# Designing a minibinder against an Actinomycetes HIT family protein

Target, a HIT family protein from Actinomycetes: MSLAVSNRLGDLPVPSPPCETCGFQLWHPIAPLSVTDVGLYDDARFPGRMIVGLRGHYDHFDELPVEVAAAFMVDVQRISGILRKGLGAHRVNVAILGNQEPHVHAHVIPRYSVREPLPKKSPWQDPRTREVLEAVEREDIIQRICWWLDHPSSTYDRRD

Starting minibinder: SGKIRAFPVIMPGKNPKGEPMYIEVIVFKEEDADEEIVEEFRREIRELLMEYFKDNGKKMSFEELVEKLEKLLEKYKKKFEEKKAQ

Computed backbone of the complex, before any changes:
Amino acid sequence: MSLAVSNRLGDLPVPSPPCETCGFQLWHPIAPLSVTDVGLYDDARFPGRMIVGLRGHYDHFDELPVEVAAAFMVDVQRISGILRKGLGAHRVNVAILGNQEPHVHAHVIPRYSVREPLPKKSPWQDPRTREVLEAVEREDIIQRICWWLDHPSSTYDRRD
Amino acid sequence: SGKIRAFPVIMPGKNPKGEPMYIEVIVFKEEDADEEIVEEFRREIRELLMEYFKDNGKKMSFEELVEKLEKLLEKYKKKFEEKKAQ
Repeated sequence: MSLAVSNRLGDLPVPSPPCETCGFQLWHPIAPLSVTDVGLYDDARFPGRMIVGLRGHYDHFDELPVEVAAAFMVDVQRISGILRKGLGAHRVNVAILGNQEPHVHAHVIPRYSVREPLPKKSPWQDPRTREVLEAVEREDIIQRICWWLDHPSSTYDRRD
Repeated sequence: SGKIRAFPVIMPGKNPKGEPMYIEVIVFKEEDADEEIVEEFRREIRELLMEYFKDNGKKMSFEELVEKLEKLLEKYKKKFEEKKAQ
């Protein structure tokens, strides 16, 4: 057991307010990324399920300028890596839907094949009752994600 | 198992010049560490950070904060060892 301590000038990064165009907002806001804001989607079936939402309003994914679409997918890729490496997900599923919320966003869903009743099926086929995480577990997950966001290629030794 | 996990404690505040800043404390622990003891340790880390920021860092240097955190780590290493011996 060890610790590292650092200080940094500036404010903690915070997500933007709800979209003025459509009211899109995150459930549990965590951090801004390059072109997105990310937050926890509170689903106890898939602990660490995330929303990666564009800050700019676009109704359809194909309406994104190419550079925005590229940066959006880089942000999604970054969150996917955090869920796999940081939270120990066996796989990460990504879905861009928009049927209920047209504001462009991605669901980034960690899969825990040992714990799940249907590990080889889509997350939409999971038969478990939807419940929120317990507050202690939710806080722990958010703090772990925040740490990984600040240390994308951490210099500390991870032993497996 | 021998797997190491990181948990952060992050606190915003101000430096003596009144400029916004934040401190990050990262604990590297074994995955199977007792979660009640982990929560006690997390709480005490937050208390030290609050104490550090109470006067905008004018009464406690960053080096003093690090020393206090290292002493707190030794206290909790012992608590984890005692729990394993039970």

Every structure and outcome here is computed, and no binding was measured.

## The binder's two strands

What happens when the starting design takes N15P in its first strand and E24M in its second?

Prediction: The variant binds worse and is set aside. Before the change, binder Asn15 grazes target Leu9, and binder Glu24 forms a backbone hydrogen bond with target Ser6. The variant has no reliable placement on the target. Proline lacks a backbone NH and may disturb the strand, but the two mutations cannot be judged separately.

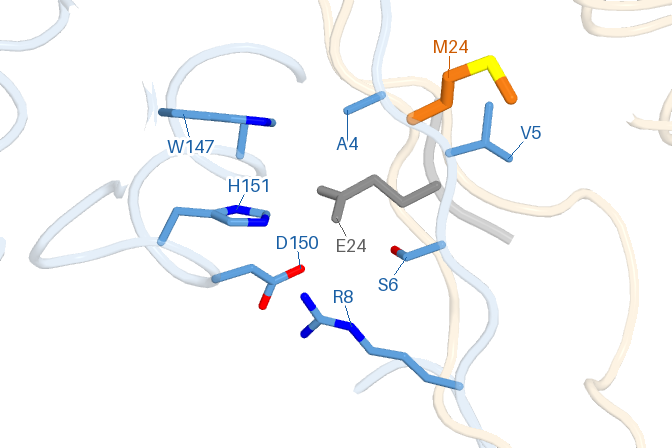
E24M overlaid on the earlier pose near target Val5, Ser6 and Arg8, with the old side chain gray, the new one orange and target residues blue. Only one of the repeated predictions is pictured each time, with dashes for its possible hydrogen bonds; a bond that most other predictions lack is treated as absent in the text.

How do P8R, E24F and K29L fare together?

Prediction: They strengthen binding, and this variant becomes the working design. Binder Pro8 lay against target Trp147, whereas Arg8 meets Ala31 and Cys146 and forms a salt bridge and a backbone hydrogen bond with Asp150. Binder Phe24 keeps the backbone bond to target Ser6 and adds a nonpolar patch: Leu9, Val14, Pro15 and Pro29. Binder Leu29 rests on target Met1, which Lys29 only brushed.

The binder also shifts, bringing its Ile10 against target Ile30 and Cys146 and giving up backbone bonds to target Gly10 and Arg8. Charge pairing and nonpolar burial both plausibly help, though no single mutation can claim the gain.

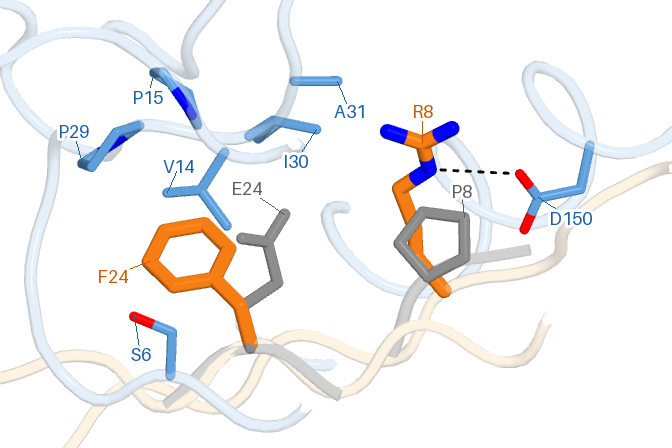
E24F and P8R, with the old binder overlaid on the new pose, near target Val14, Pro15, Pro29 and Asp150.

What about Y22R in the second strand, with E39K in the first helix?

Prediction: The pair is very damaging and is dropped. In the working design, binder Tyr22 lies against target His28 and Pro29 and hydrogen-bonds to His28 and the Trp27 backbone. Binder Glu39 hydrogen-bonds to target Trp147. Arginine gives up the aromatic ring, and lysine cannot accept a hydrogen bond as glutamate does. Either could explain why the model finds no convincing pose.

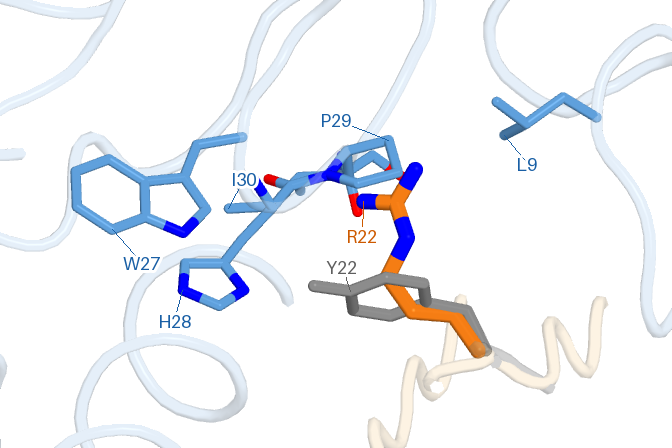
Y22R overlaid on the earlier pose beside target Trp27, His28 and Pro29.

What does F7V do in the first strand?

Prediction: It is advantageous and joins the working design. Binder Phe7 pressed against target Asp150, while Val7 hardly reaches it. Binder Arg5 and Glu35 gain contact with target His151, although contacts with target Glu139, Leu3 and Met1 are lost elsewhere. Valine suits strands, and removing a bulky ring beside a charged residue may let this edge settle.

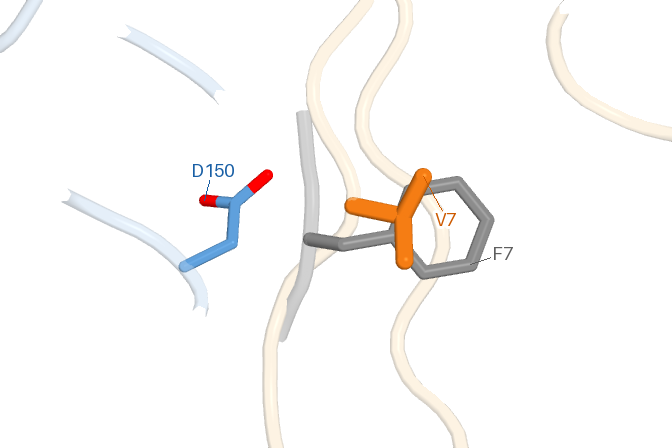
F7V beside target Asp150.

And I26V in the second strand?

Prediction: The mutation is tolerated, with essentially no change, so the working design keeps Ile26. Both residues form a backbone hydrogen bond with target Ala4 and touch Pro13. New contacts with target Leu3 bring no net gain, and isoleucine's extra carbon seems to matter little.

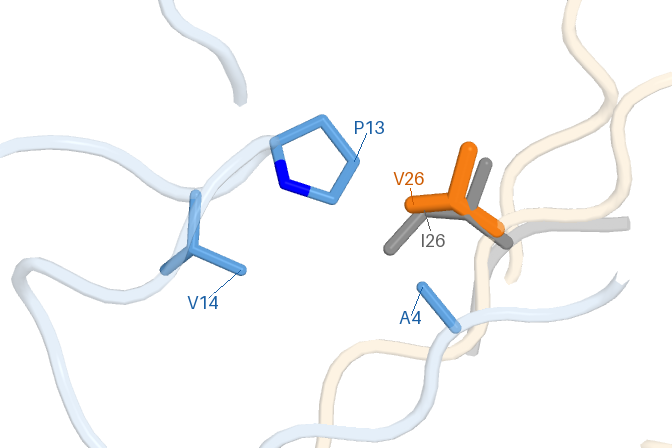
I26V near target Ala4, Pro13 and Val14.

How does the design respond to I10E with L29V, one in each strand?

Prediction: It binds far worse, and both are discarded. Binder Ile10 had nestled among target Ile30, Ile142 and Cys146, with a backbone hydrogen bond to Gln143, and binder Leu29 had covered target Met1. The variant's placement is uncertain. Burying a carboxylate in that nonpolar site is the likelier problem, though shortening Leu29 may contribute.

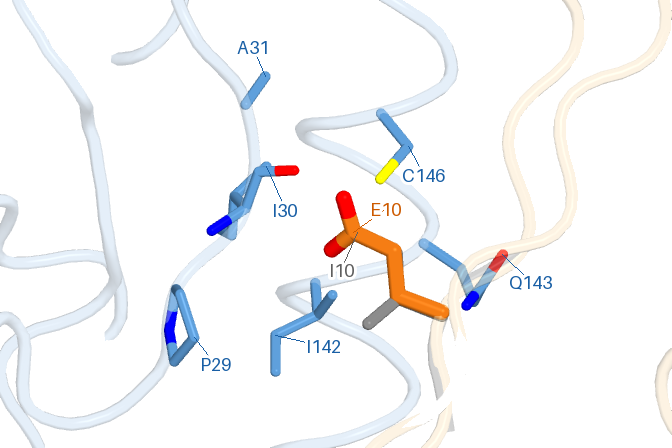
I10E overlaid on the earlier pose among target Ile30, Ile142, Gln143 and Cys146.

## The binder's helices and the target's N-terminus

What follows from F62R in the second helix?

Prediction: Binding weakens sharply, so Phe62 stays. Its ring lies across target Val5, Ser6 and Asn7, and with arginine no dependable complex emerges. A flexible, charged side chain is probably a poor cover for this stretch of target strand, and it may also unsettle the binder's own core.

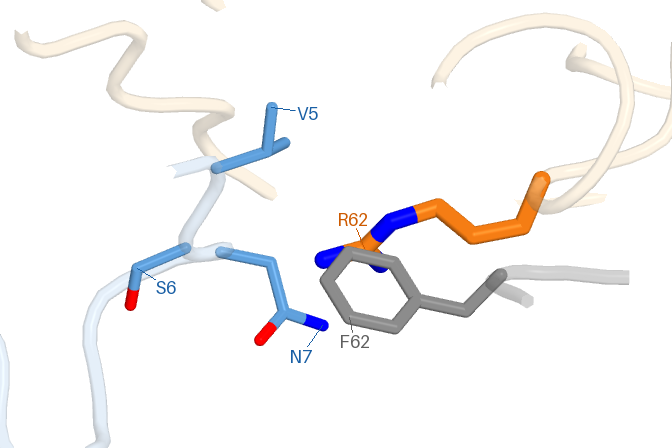
F62R beside target Val5, Ser6 and Asn7.

What if K77E reverses a charge farther along that helix?

Prediction: The reversal is helpful and is carried forward. Lysine and glutamate both lie against target Met1. The new contacts appear elsewhere: binder Met11 and Arg46 meet target Glu139, and binder Pro12 meets Ile142. A negative charge may suit the target's amino terminus, but the local contacts do not explain the gain.

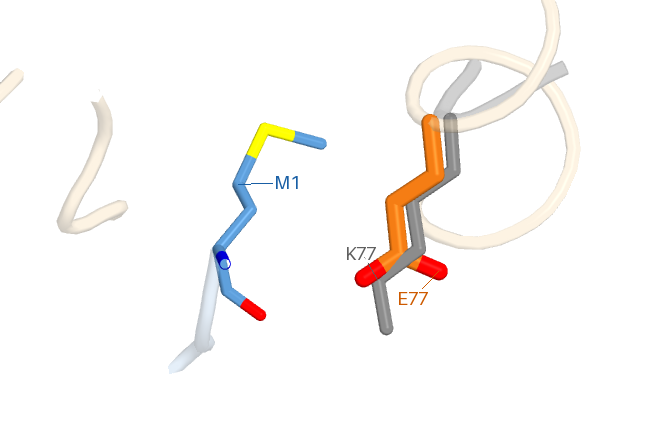
K77E next to target Met1.

How about K17N in a loop, with L73A in the second helix?

Prediction: This variant binds better and becomes the working design. Binder position 17 has no lasting target contact with either residue. Binder Leu73 leaned on target Met1 and Ser2, whereas Ala73 only skims Met1 and Leu3. Binder Phe41 now reaches target Met1, Val25 reaches Val5, and Arg46 trades Glu139 for Gln143. The smaller alanine may make room for the target's N-terminus, although its effect cannot be separated from that of K17N.

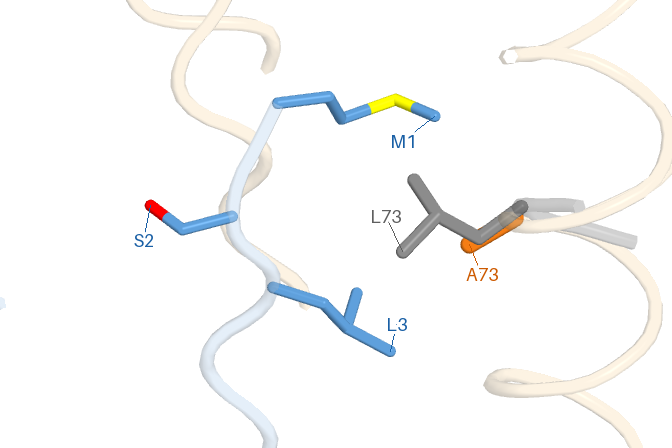
L73A near target Met1, Ser2 and Leu3.

## Around target Trp147 and Asp150

What comes of R42F in the first helix, with S61T in a loop?

Prediction: The combination is very harmful and is not kept. Binder Arg42 had rested against target Trp147 and formed a salt bridge with Asp150, while binder Ser61 had no consistent contact. The model cannot place the variant with confidence. Phenylalanine could still meet a tryptophan, but it cannot pair with an aspartate.

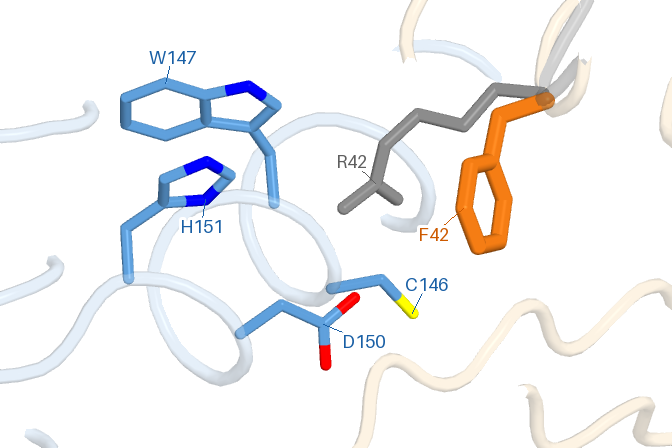
R42F overlaid on the earlier pose near target Trp147 and Asp150.

And if R42F comes with A85K, near the binder's C-terminus?

Prediction: Binding again weakens greatly, leaving the working design unchanged. Binder Ala85 had no persistent target contact, and this variant also lacks a reliable pose. Two different companions, neither at a contact position, give the same result. That points to the loss of binder Arg42, although R42F is never tested alone.

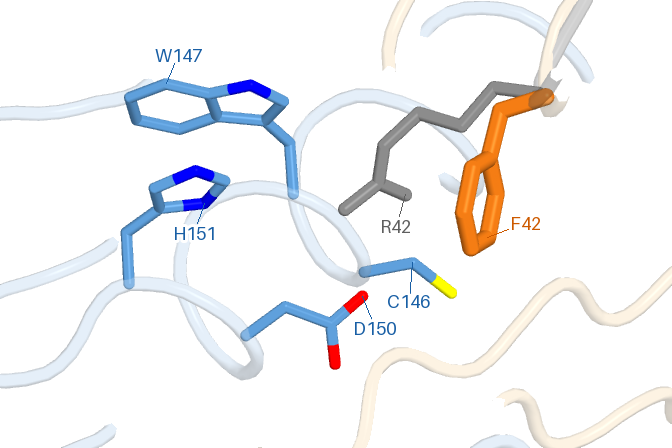
R42F, from the variant with A85K, overlaid on the earlier pose near target Cys146, Trp147 and Asp150.

What happens with A6N and R8N in the first strand, plus I23Y in the second?

Prediction: Together they are severely damaging, and none is retained. Binder Ala6 had lightly touched target Asp150, and binder Ile23 had brushed Val5, Ser6 and Asn7. Binder Arg8 did more, contacting target Cys146 and holding Asp150 through a salt bridge and a backbone hydrogen bond. No credible pose remains. Short, neutral asparagine cannot replace that salt bridge, but the larger residues at 6 and 23 could also interfere.

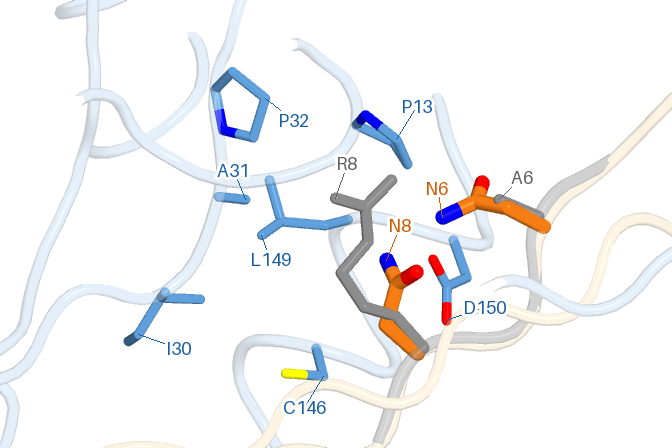
R8N and A6N overlaid on the earlier pose near target Ala31, Cys146 and Asp150.

## The edges and center of the interface

What does F80L do near the end of the second helix?

Prediction: It strengthens binding and enters the working design. Phenylalanine and leucine both make only glancing contact with target Met1, but binder Glu77 gains a hydrogen bond to the Met1 backbone. The smaller side chain may let the target's terminus settle closer to that glutamate.

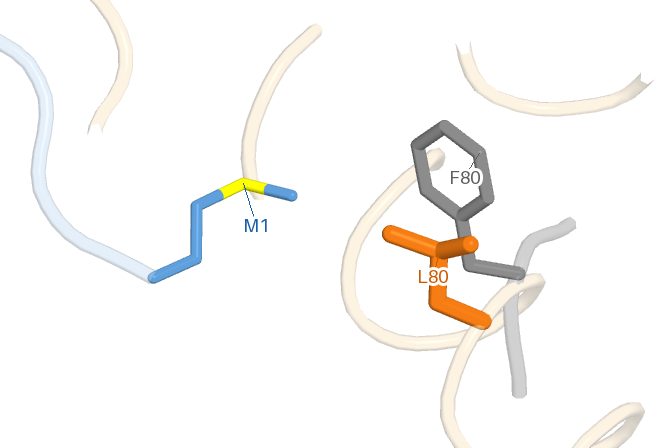
F80L near target Met1.

What about A6G, back in the first strand?

Prediction: The variant binds much worse, so Ala6 stays. Alanine just reached target Asp150, whereas glycine grazes Asp140 and Gln143 in a shifted pose. Binder Arg8 loses its packing and backbone bond with target Asp150, and binder Arg5 loses its hydrogen bond to His151. Contacts with target Leu12 and Gly10, seen in the starting design, return. Glycine's flexibility probably loosens the strand, so a residue with little contact can still matter.

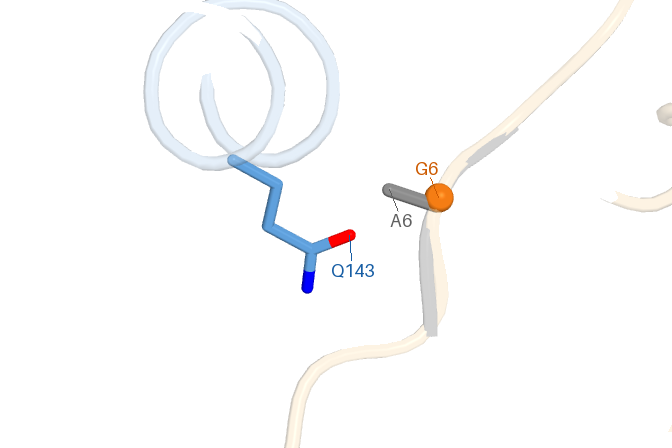
A6G, with the old binder overlaid on the new pose, near target Gln143.

How do F24Y in the second strand and R42H in the first helix fare?

Prediction: They are highly damaging and are left out. Binder Tyr24 keeps the backbone bond to target Ser6 and the contact with Leu9, but loses Val14, Pro15, Pro29 and Ile30, which Phe24 touched. Binder His42 keeps neither of arginine's partners, target Trp147 and Asp150. A hydroxyl may fit the nonpolar patch poorly, and histidine is shorter and mostly uncharged, so either mutation could be responsible.

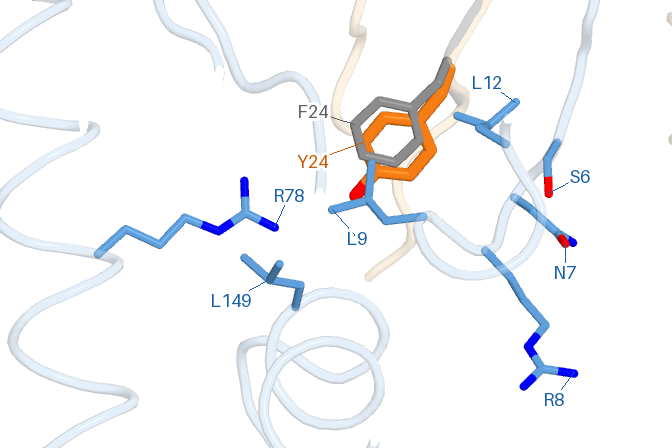
F24Y, with the old binder overlaid on the new pose, near target Ser6, Leu9 and Leu12.

## What this target wants

The best design carries F7V, P8R, K17N, E24F, K29L, L73A, K77E and F80L. It is predicted to bind far better than the starting design, with a confidently modelled interface.

Final sequence: SGKIRAVRVIMPGKNPNGEPMYIFVIVFLEEDADEEIVEEFRREIRELLMEYFKDNGKKMSFEELVEKLEKLAEKYEKKLEEKKAQ

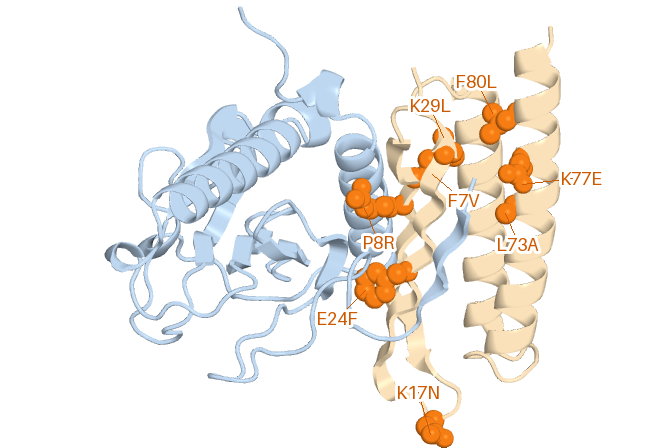
The final complex, with the target pale blue, the binder pale orange and side chains that differ from the start as orange spheres.

The predictions favor a binder strand whose backbone, at positions 24, 26 and 28, pairs with target Ser6, Ala4 and Ser2. Nonpolar side chains surround this pairing: binder Phe24 in the Leu9, Val14, Pro15, Pro29 and Ile30 patch, Ile10 against Ile142 and Cys146, and Phe62 over Val5. Either isoleucine or valine serves at position 26.

On the polar side, they favor arginines at binder positions 8 and 42 for target Asp150, Tyr22 for His28, and Glu39 for Trp147, though the evidence comes from combined mutations. Near target Met1, they prefer binder Glu77 and smaller nonpolar residues at 80 and possibly 73. Beside Asp150, valine does better than phenylalanine at binder position 7.

The clearest changes to avoid are glycine at binder position 6 and arginine at 62. The predictions also argue, less directly, against a charge at 10, a hydroxyl on the ring at 24, and giving up either arginine that pairs with target Asp150.